Nanobody swaps against a DUF2188 domain-containing protein

The nanobody covers a surface of the DUF2188 domain-containing protein formed by two helical segments and their adjoining loops. All structures and binding effects here are computed estimates that would need testing at the bench.

Target sequence: MPFYKVWYSNKSEPLEFSSASRVPDAQILERVFAHENLTADAASTLGQRIAANNLGPVRYTEDEGEPYTIE

Starting nanobody: QVQLQESGGGLVQAGGSLRLSCAAAGRTSNIYPMGWFRQAPGKEREFVGTMRWSDGSTYYADSVKGRFIISRDNAKNTVYLQMNSLKPEDTAVYYCAARLWDESSNRYKWYWGQGTQVTVSS

Backbone model:
Amino acid sequence: MPFYKVWYSNKSEPLEFSSASRVPDAQILERVFAHENLTADAASTLGQRIAANNLGPVRYTEDEGEPYTIE
Amino acid sequence: QVQLQESGGGLVQAGGSLRLSCAAAGRTSNIYPMGWFRQAPGKEREFVGTMRWSDGSTYYADSVKGRFIISRDNAKNTVYLQMNSLKPEDTAVYYCAARLWDESSNRYKWYWGQGTQVTVSS
Repeated sequence: MPFYKVWYSNKSEPLEFSSASRVPDAQILERVFAHENLTADAASTLGQRIAANNLGPVRYTEDEGEPYTIE
Repeated sequence: QVQLQESGGGLVQAGGSLRLSCAAAGRTSNIYPMGWFRQAPGKEREFVGTMRWSDGSTYYADSVKGRFIISRDNAKNTVYLQMNSLKPEDTAVYYCAARLWDESSNRYKWYWGQGTQVTVSS
């Protein structure tokens, strides 16, 4: 059951959650949107969604492994 | 309802400057970010830059970084876009956009202006 830590907007404390299976980058970002009470952005890249909402940089780990940056 | 009103567009030669303004008119809720997008004919709307209203921090698309500067007037719920070193590829309709708190959904929703044309000639 993968465990995620997500840092965004240079916040010191990550958003944390577990999932039944590995999730794509889009679902990581959806969790950030939900946490911030943002409606979905239609028809844009993940990078554009991050930039337009001043959420960057968005970084996450799966099971405390190597960090990934969503672009 | 809420209206975003852009102004300051026009025709300018390459290398020139323009300043766009956008004011939120009417009753406004809390602002999450406020900023600018643009759309050239036949292309998708693209992000230009936004400002987080709570602390004034800014974020820009790579294509405009170092040339465009976002600023604001807190008292007037107004955001500005100073566009310097303009290039022909900056030609587009520029849209003001803001996420405003929507009481009916308890979410921040995007609201958009009508757009202002910027044309950069070579």

Numbering runs sequentially along each chain, with no antibody scheme. The target presents a stretch from Glu36 to Asp41, mostly facing the binder's CDR3 loop, and another from Ala51 to Asn54, mostly facing CDR2 and the framework. Every swap is in the binder and is made on the working design, the best so far.

Trial 1. Here is the call for Arg99 to Trp, Asn106 to Ala and Tyr108 to Glu: predicted binding is far down. In CDR3, Arg99 forms a salt bridge with target Asp41 and hydrogen bonds to target Thr39 and Asn53, while Tyr108 lies against target Leu38. Asn106 only grazes the target. The variant has no reliable placement, plausibly because Trp lacks the positive charge and Glu the ring.

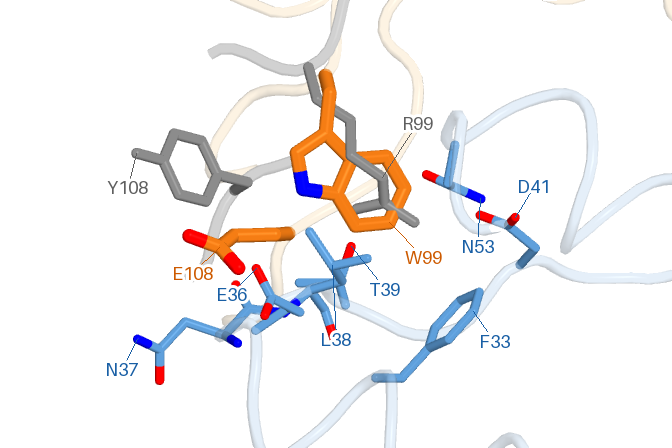
Arg99 to Trp and Tyr108 to Glu overlaid on the earlier pose near target Leu38, Thr39 and Asp41, with old side chains gray, new ones orange and target residues blue. Here and below, any dashes link polar atoms that lie close in one sampled model; the description keeps to bonds found in a majority of the models.

Trial 2. The set Met51 to Gln, Tyr59 to Ser and Arg99 to Met is predicted to fall far short of the working design. In CDR2, Met51 is peripheral and Tyr59 rests on target Ala51. No dependable complex emerges. Met99 keeps a long side chain but cannot make a salt bridge, which may contribute.

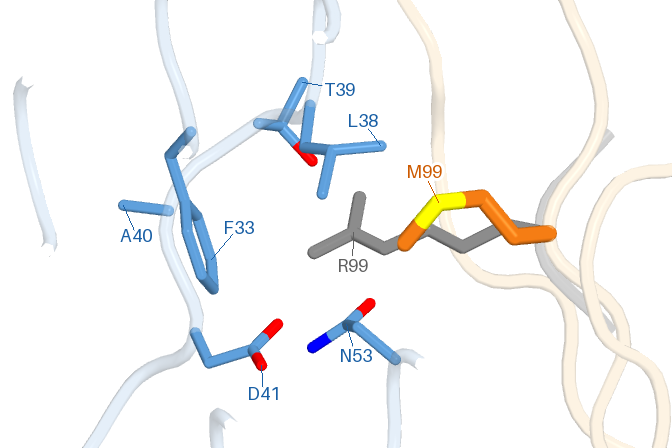
Arg99 to Met overlaid on the earlier pose near target Thr39, Asp41 and Asn53.

Trial 3. After Tyr32 to Asn, Pro33 to His and Thr50 to Met, the binder likely binds much more loosely. Tyr32 of CDR1 hydrogen bonds to target Glu36, and Pro33 skims the surface. Thr50 of CDR2 hydrogen bonds to target Asn54 and the backbone of target Ala51 and Ala52. Met lacks its hydroxyl and may crowd this spot, though the new pose is too uncertain to tell.

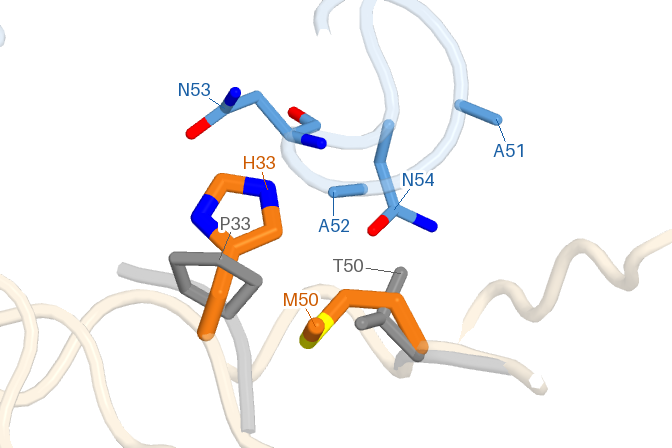
Thr50 to Met and Pro33 to His overlaid on the earlier pose near target Ala51 through Asn54.

Trial 4. The variant with Tyr32 to Trp, Thr50 to Ser and Arg99 to Lys probably binds far worse. Each swap keeps something, whether ring, hydroxyl or charge, yet no convincing pose results. Lys may be unable to span target Thr39, Asp41 and Asn53 as arginine's branched tip does.

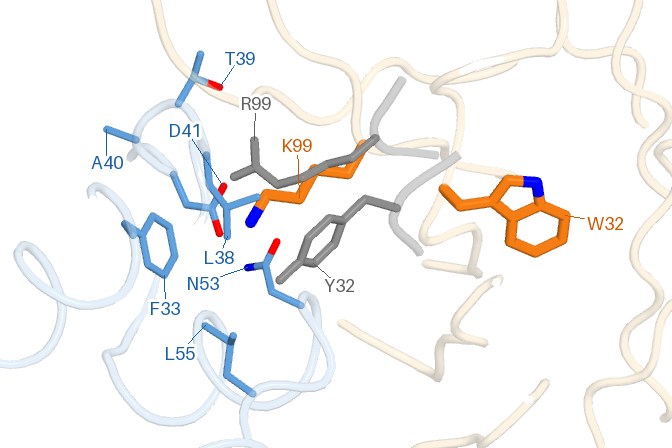
Arg99 to Lys and Tyr32 to Trp overlaid on the earlier pose near target Leu38, Asp41 and Asn53.

Trial 5. For Arg99 to Ala and Tyr108 to Ile, the call is a steep drop in predicted binding. Both original residues touch target Leu38, and the Tyr108 backbone pairs with that of target Asn37 and Thr39. The model finds no secure fit. Ala cannot make arginine's polar contacts, and branched Ile may sit poorly in place of a flat ring.

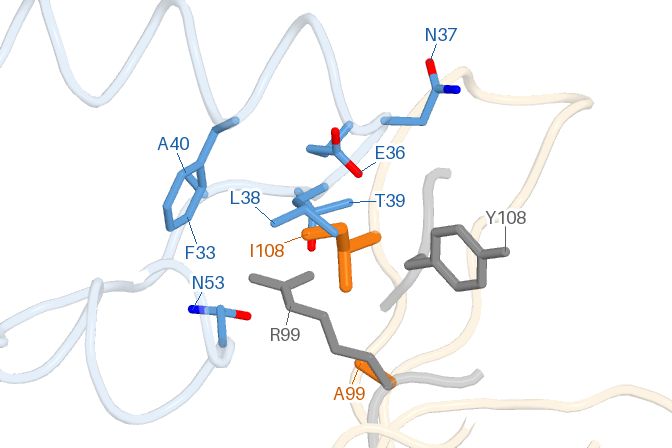
Tyr108 to Ile and Arg99 to Ala overlaid on the earlier pose near target Asn37, Leu38 and Thr39.

Trial 6. The pair Tyr59 to Thr and Trp101 to Lys outperforms the working design in predicted binding. Thr59 keeps the contact with target Ala51 and adds a hydrogen bond to target Asn54, perhaps because its hydroxyl sits closer to the backbone. In CDR3, Trp101 leans on target Asn37, whereas Lys101 has no lasting contact. Binder Tyr108 now meets that asparagine and binder Arg107 leaves it. Credit cannot be divided, and both swaps enter the working design.

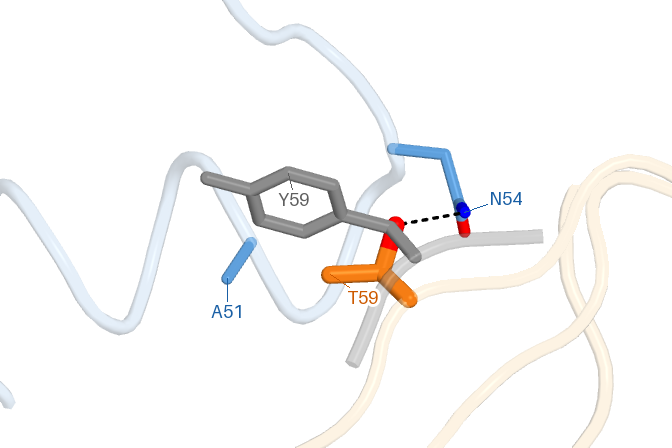
Tyr59 to Thr beside target Ala51 and Asn54.

Trial 7. After Thr58 to Ser, Arg99 to Tyr and Tyr108 to Ser, binding is likely much weaker. Thr58 of CDR2 only brushes target Asn54, so the CDR3 swaps are likelier reasons that no trustworthy pose appears. They remove the charge facing target Asp41 and the ring covering target Asn37 and Leu38.

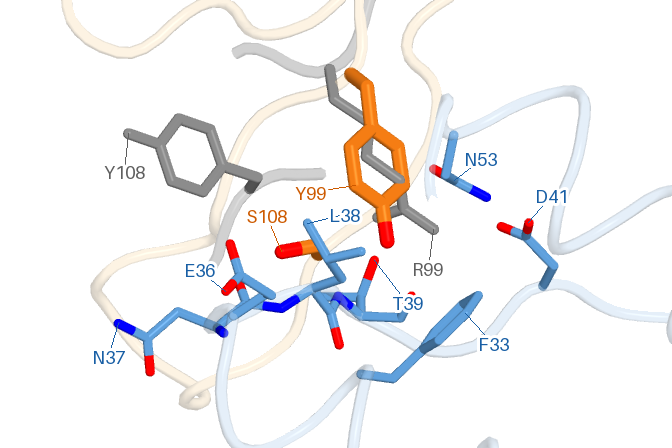
Arg99 to Tyr and Tyr108 to Ser overlaid on the earlier pose near target Asn37, Leu38 and Asp41.

Trial 8. The variant with Tyr32 to Phe, Arg99 to Tyr and Lys109 to Asn probably binds the target much worse. Its placement is unresolved. Phe lacks the hydroxyl suited to target Glu36, Tyr99 is neutral, and Asn is shorter than the CDR3 lysine that lies on target Thr39. Any of these could matter.

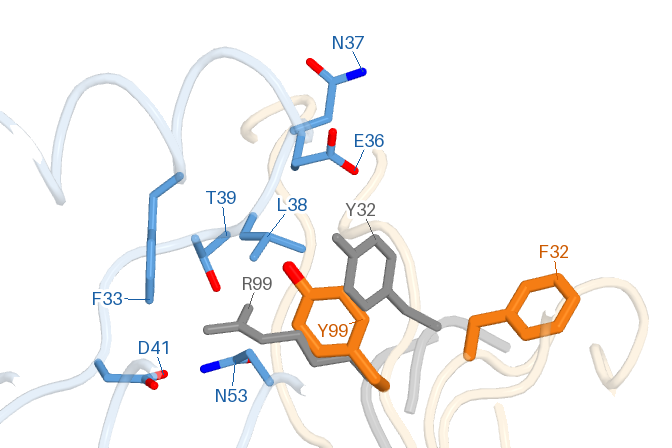
Arg99 to Tyr and Tyr32 to Phe overlaid on the earlier pose near target Glu36, Thr39 and Asp41.

Trial 9. Here is the call for Thr59 to Tyr and Tyr108 to His: predicted binding is sharply down. The first swap gives up the threonine that hydrogen bonds to target Asn54, and the second puts a smaller, more polar ring by target Leu38. No reliable pose remains. Since the starting design accommodates Tyr59, suspicion falls more on His108, though it is not tested alone.

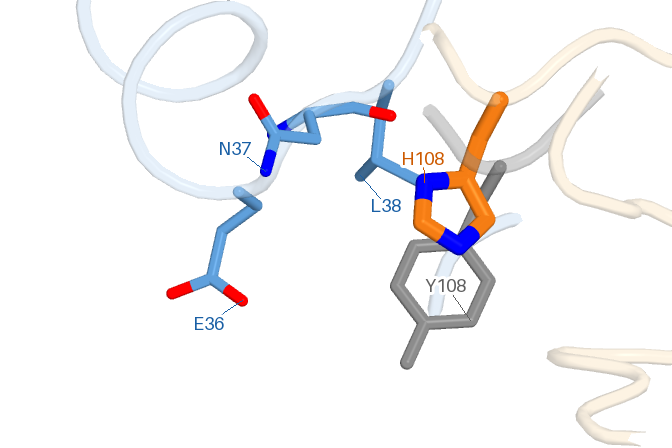
Tyr108 to His beside target Glu36, Asn37 and Leu38.

Trial 10. The set Tyr32 to Asn, Arg99 to Pro and Lys109 to Arg ranks far below the working design in predicted binding. The model cannot settle on a complex. Arg109 keeps its charge, but Asn32 offers less surface to target Glu36 and Leu38, and Pro99 may bend CDR3 as well as forfeit the salt bridge.

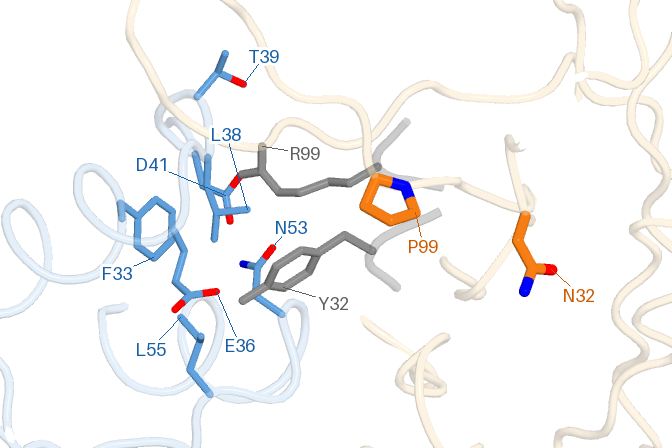
Arg99 to Pro and Tyr32 to Asn overlaid on the earlier pose near target Glu36, Leu38 and Asp41.

Trial 11. After Pro33 to Arg and Arg99 to Glu, the binder likely holds on far more loosely. No credible pose is found. Glu99 would face target Asp41 with a like charge, and Arg33 may be too bulky where proline just skirts target Ala52 through Asn54.

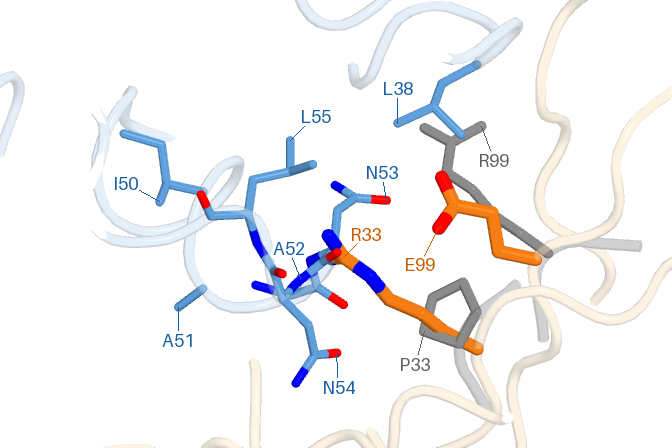
Arg99 to Glu and Pro33 to Arg overlaid on the earlier pose near target Leu38 and Ala52 through Asn54.

Trial 12. The variant with Tyr32 to Asp and Arg52 to Glu probably binds far worse. Arg52 of CDR2 lies along target Asn54 and hydrogen bonds to its backbone. Glu cannot donate such a bond from its side chain, and Asp32 may repel target Glu36. The resulting pose is too doubtful to read.

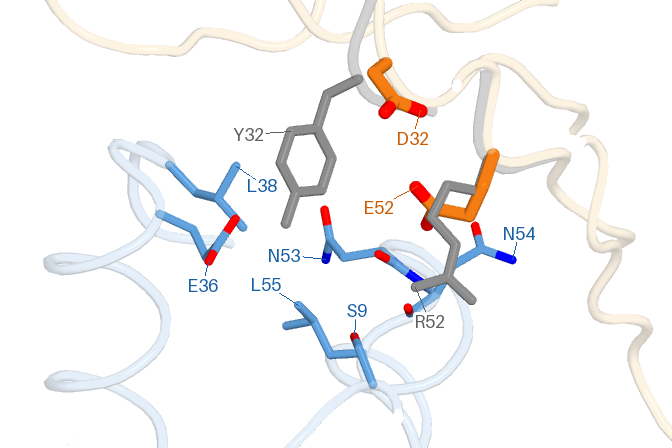
Arg52 to Glu and Tyr32 to Asp overlaid on the earlier pose near target Glu36 and Asn54.

Trial 13. For Arg99 to Thr and Arg107 to Met, the call is a large fall in predicted binding, with no firm pose. Met could plausibly mimic Arg107's packing against target Thr39. Thr99, short and neutral, seems less able to stand in for the link to target Asp41.

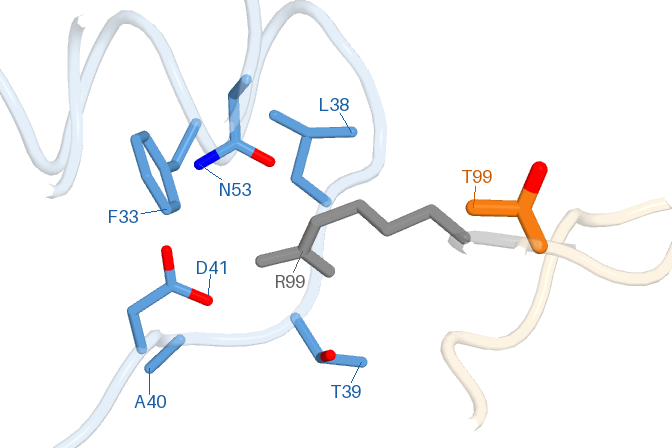
Arg99 to Thr overlaid on the earlier pose near target Thr39, Asp41 and Asn53.

Trial 14. The set Ser57 to Val, Thr58 to Ile and Lys109 to Arg is predicted to beat the working design. Binder positions 57 and 58 stay at the fringe of target Asn54, and Arg109 rests on target Thr39 as Lys did, so their own contacts do not explain the gain. The backbones of binder Thr50 and Arg52 gain hydrogen bonds to target Asn54, hinting that CDR2 seats better. All three swaps carry forward.

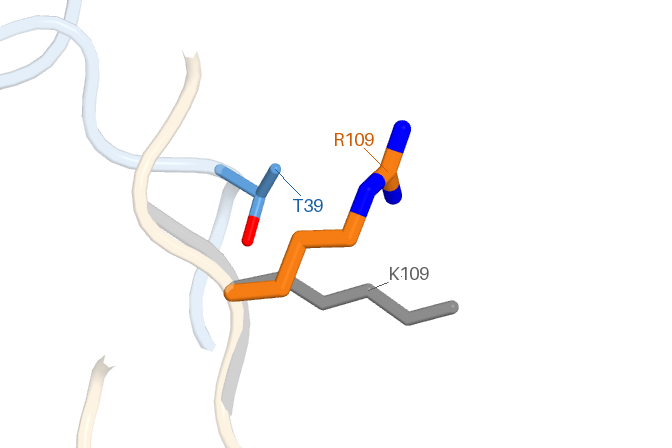
Lys109 to Arg beside target Thr39.

Trial 15. After Pro33 to Arg, Arg107 to Gly and Tyr108 to Arg, binding is likely far looser. Arg107 by now touches target Asn37 and Thr39 and hydrogen bonds to the backbone of target Leu38. The variant has no clear placement. Gly may slacken CDR3 just as the neighboring ring is lost, and Arg33 may again crowd the interface.

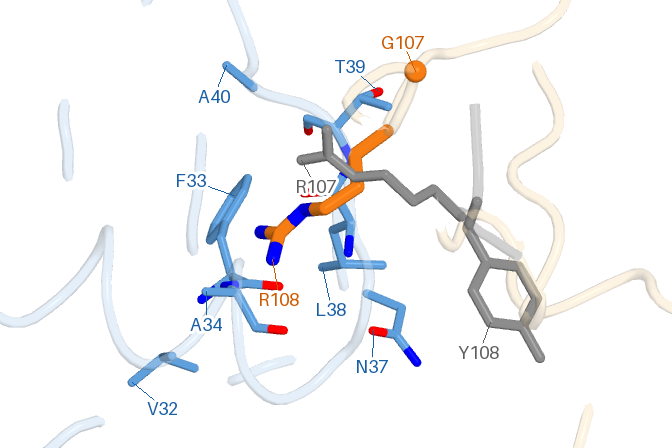
Tyr108 to Arg and Arg107 to Gly overlaid on the earlier pose near target Asn37, Leu38 and Thr39.

Trial 16. The variant with Met51 to Tyr, Thr59 to Asn and Arg107 to Tyr probably binds much worse. Tyr51 makes no persistent contact. Asn59 trades packing on target Ala51 and the bond to target Asn54 for a bond to that alanine's backbone. Tyr107 keeps the packing but loses the bond to target Leu38. Binder Val57 gains a backbone bond to target Asn54 while binder Thr50 and Arg52 lose theirs, and binder Tyr32 stops packing against target Glu36. The pattern suggests a less snug fit.

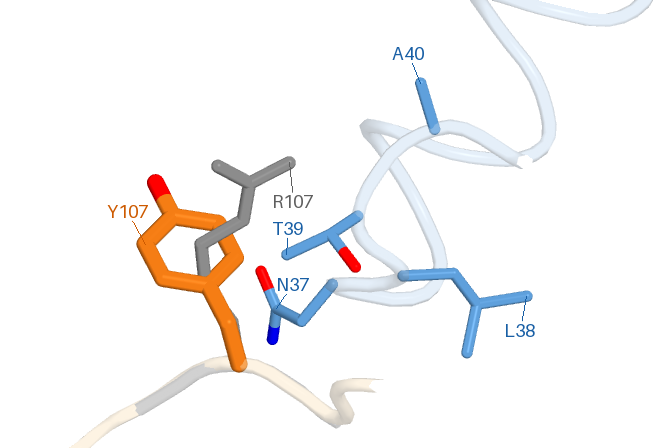
Arg107 to Tyr beside target Asn37 through Ala40.

Trial 17. Here is the call for Arg52 to Asp and Ile58 to Gln: predicted binding is far down, and the pose is indeterminate. Ile58 is marginal to the interface, whereas Arg52 now hydrogen bonds to target Ser9 as well as Asn54. A short acid probably cannot serve both.

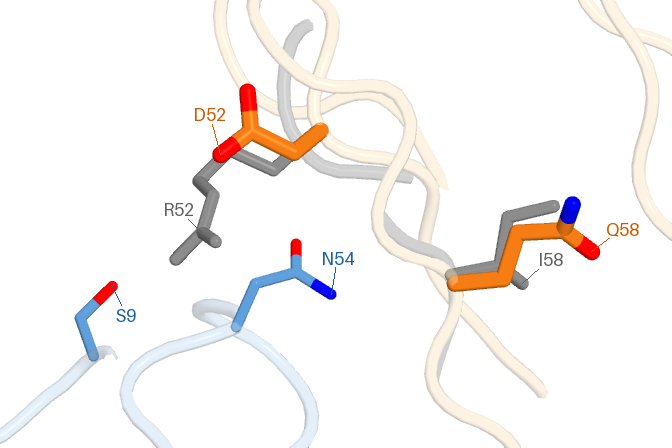
Arg52 to Asp and Ile58 to Gln overlaid on the earlier pose near target Ser9 and Asn54.

The best design overall comes from trial 14 and carries Ser57 to Val, Thr58 to Ile, Tyr59 to Thr, Trp101 to Lys and Lys109 to Arg. It is predicted to bind better than the start, with moderate confidence in the interface.

Final nanobody: QVQLQESGGGLVQAGGSLRLSCAAAGRTSNIYPMGWFRQAPGKEREFVGTMRWSDGVITYADSVKGRFIISRDNAKNTVYLQMNSLKPEDTAVYYCAARLKDESSNRYRWYWGQGTQVTVSS

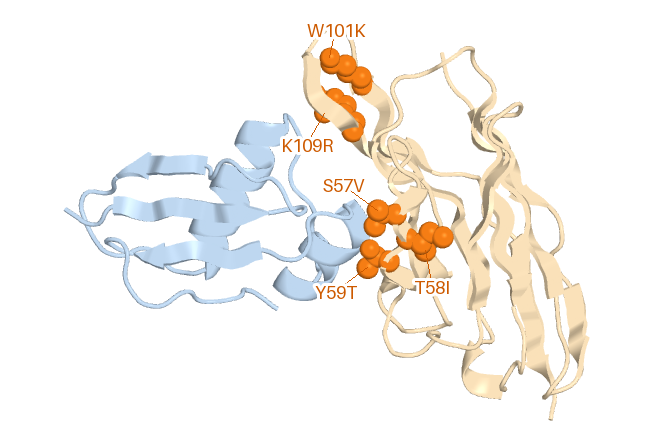
The final complex, with the target pale blue, the binder pale orange and side chains that differ from the start as orange spheres.

Along target Glu36 to Asp41, the predictions favor arginine at binder position 99 for the salt bridge and its surrounding hydrogen bonds, and tyrosines at binder 32 and 108 to cover target Leu38. Long side chains at binder 107 and 109, both arginine here, lie over target Thr39, and binder Trp110 hydrogen bonds to target Asp41.

Along target Ala51 to Asn54, they favor small hydroxyl-bearing threonines at binder 50 and 59 and a long hydrogen-bond donor, arginine, at binder 52, with binder Phe47 covering the two alanines. Binder 57 and 58 accept branched hydrophobic residues, and binder 101 does not need its ring.

The predictions argue against replacing binder Arg99 or Tyr108, placing acids at binder 32 or 52, and adding bulk at binder 33 or 50. Every swap comes with others, so these preferences for single positions remain inferences.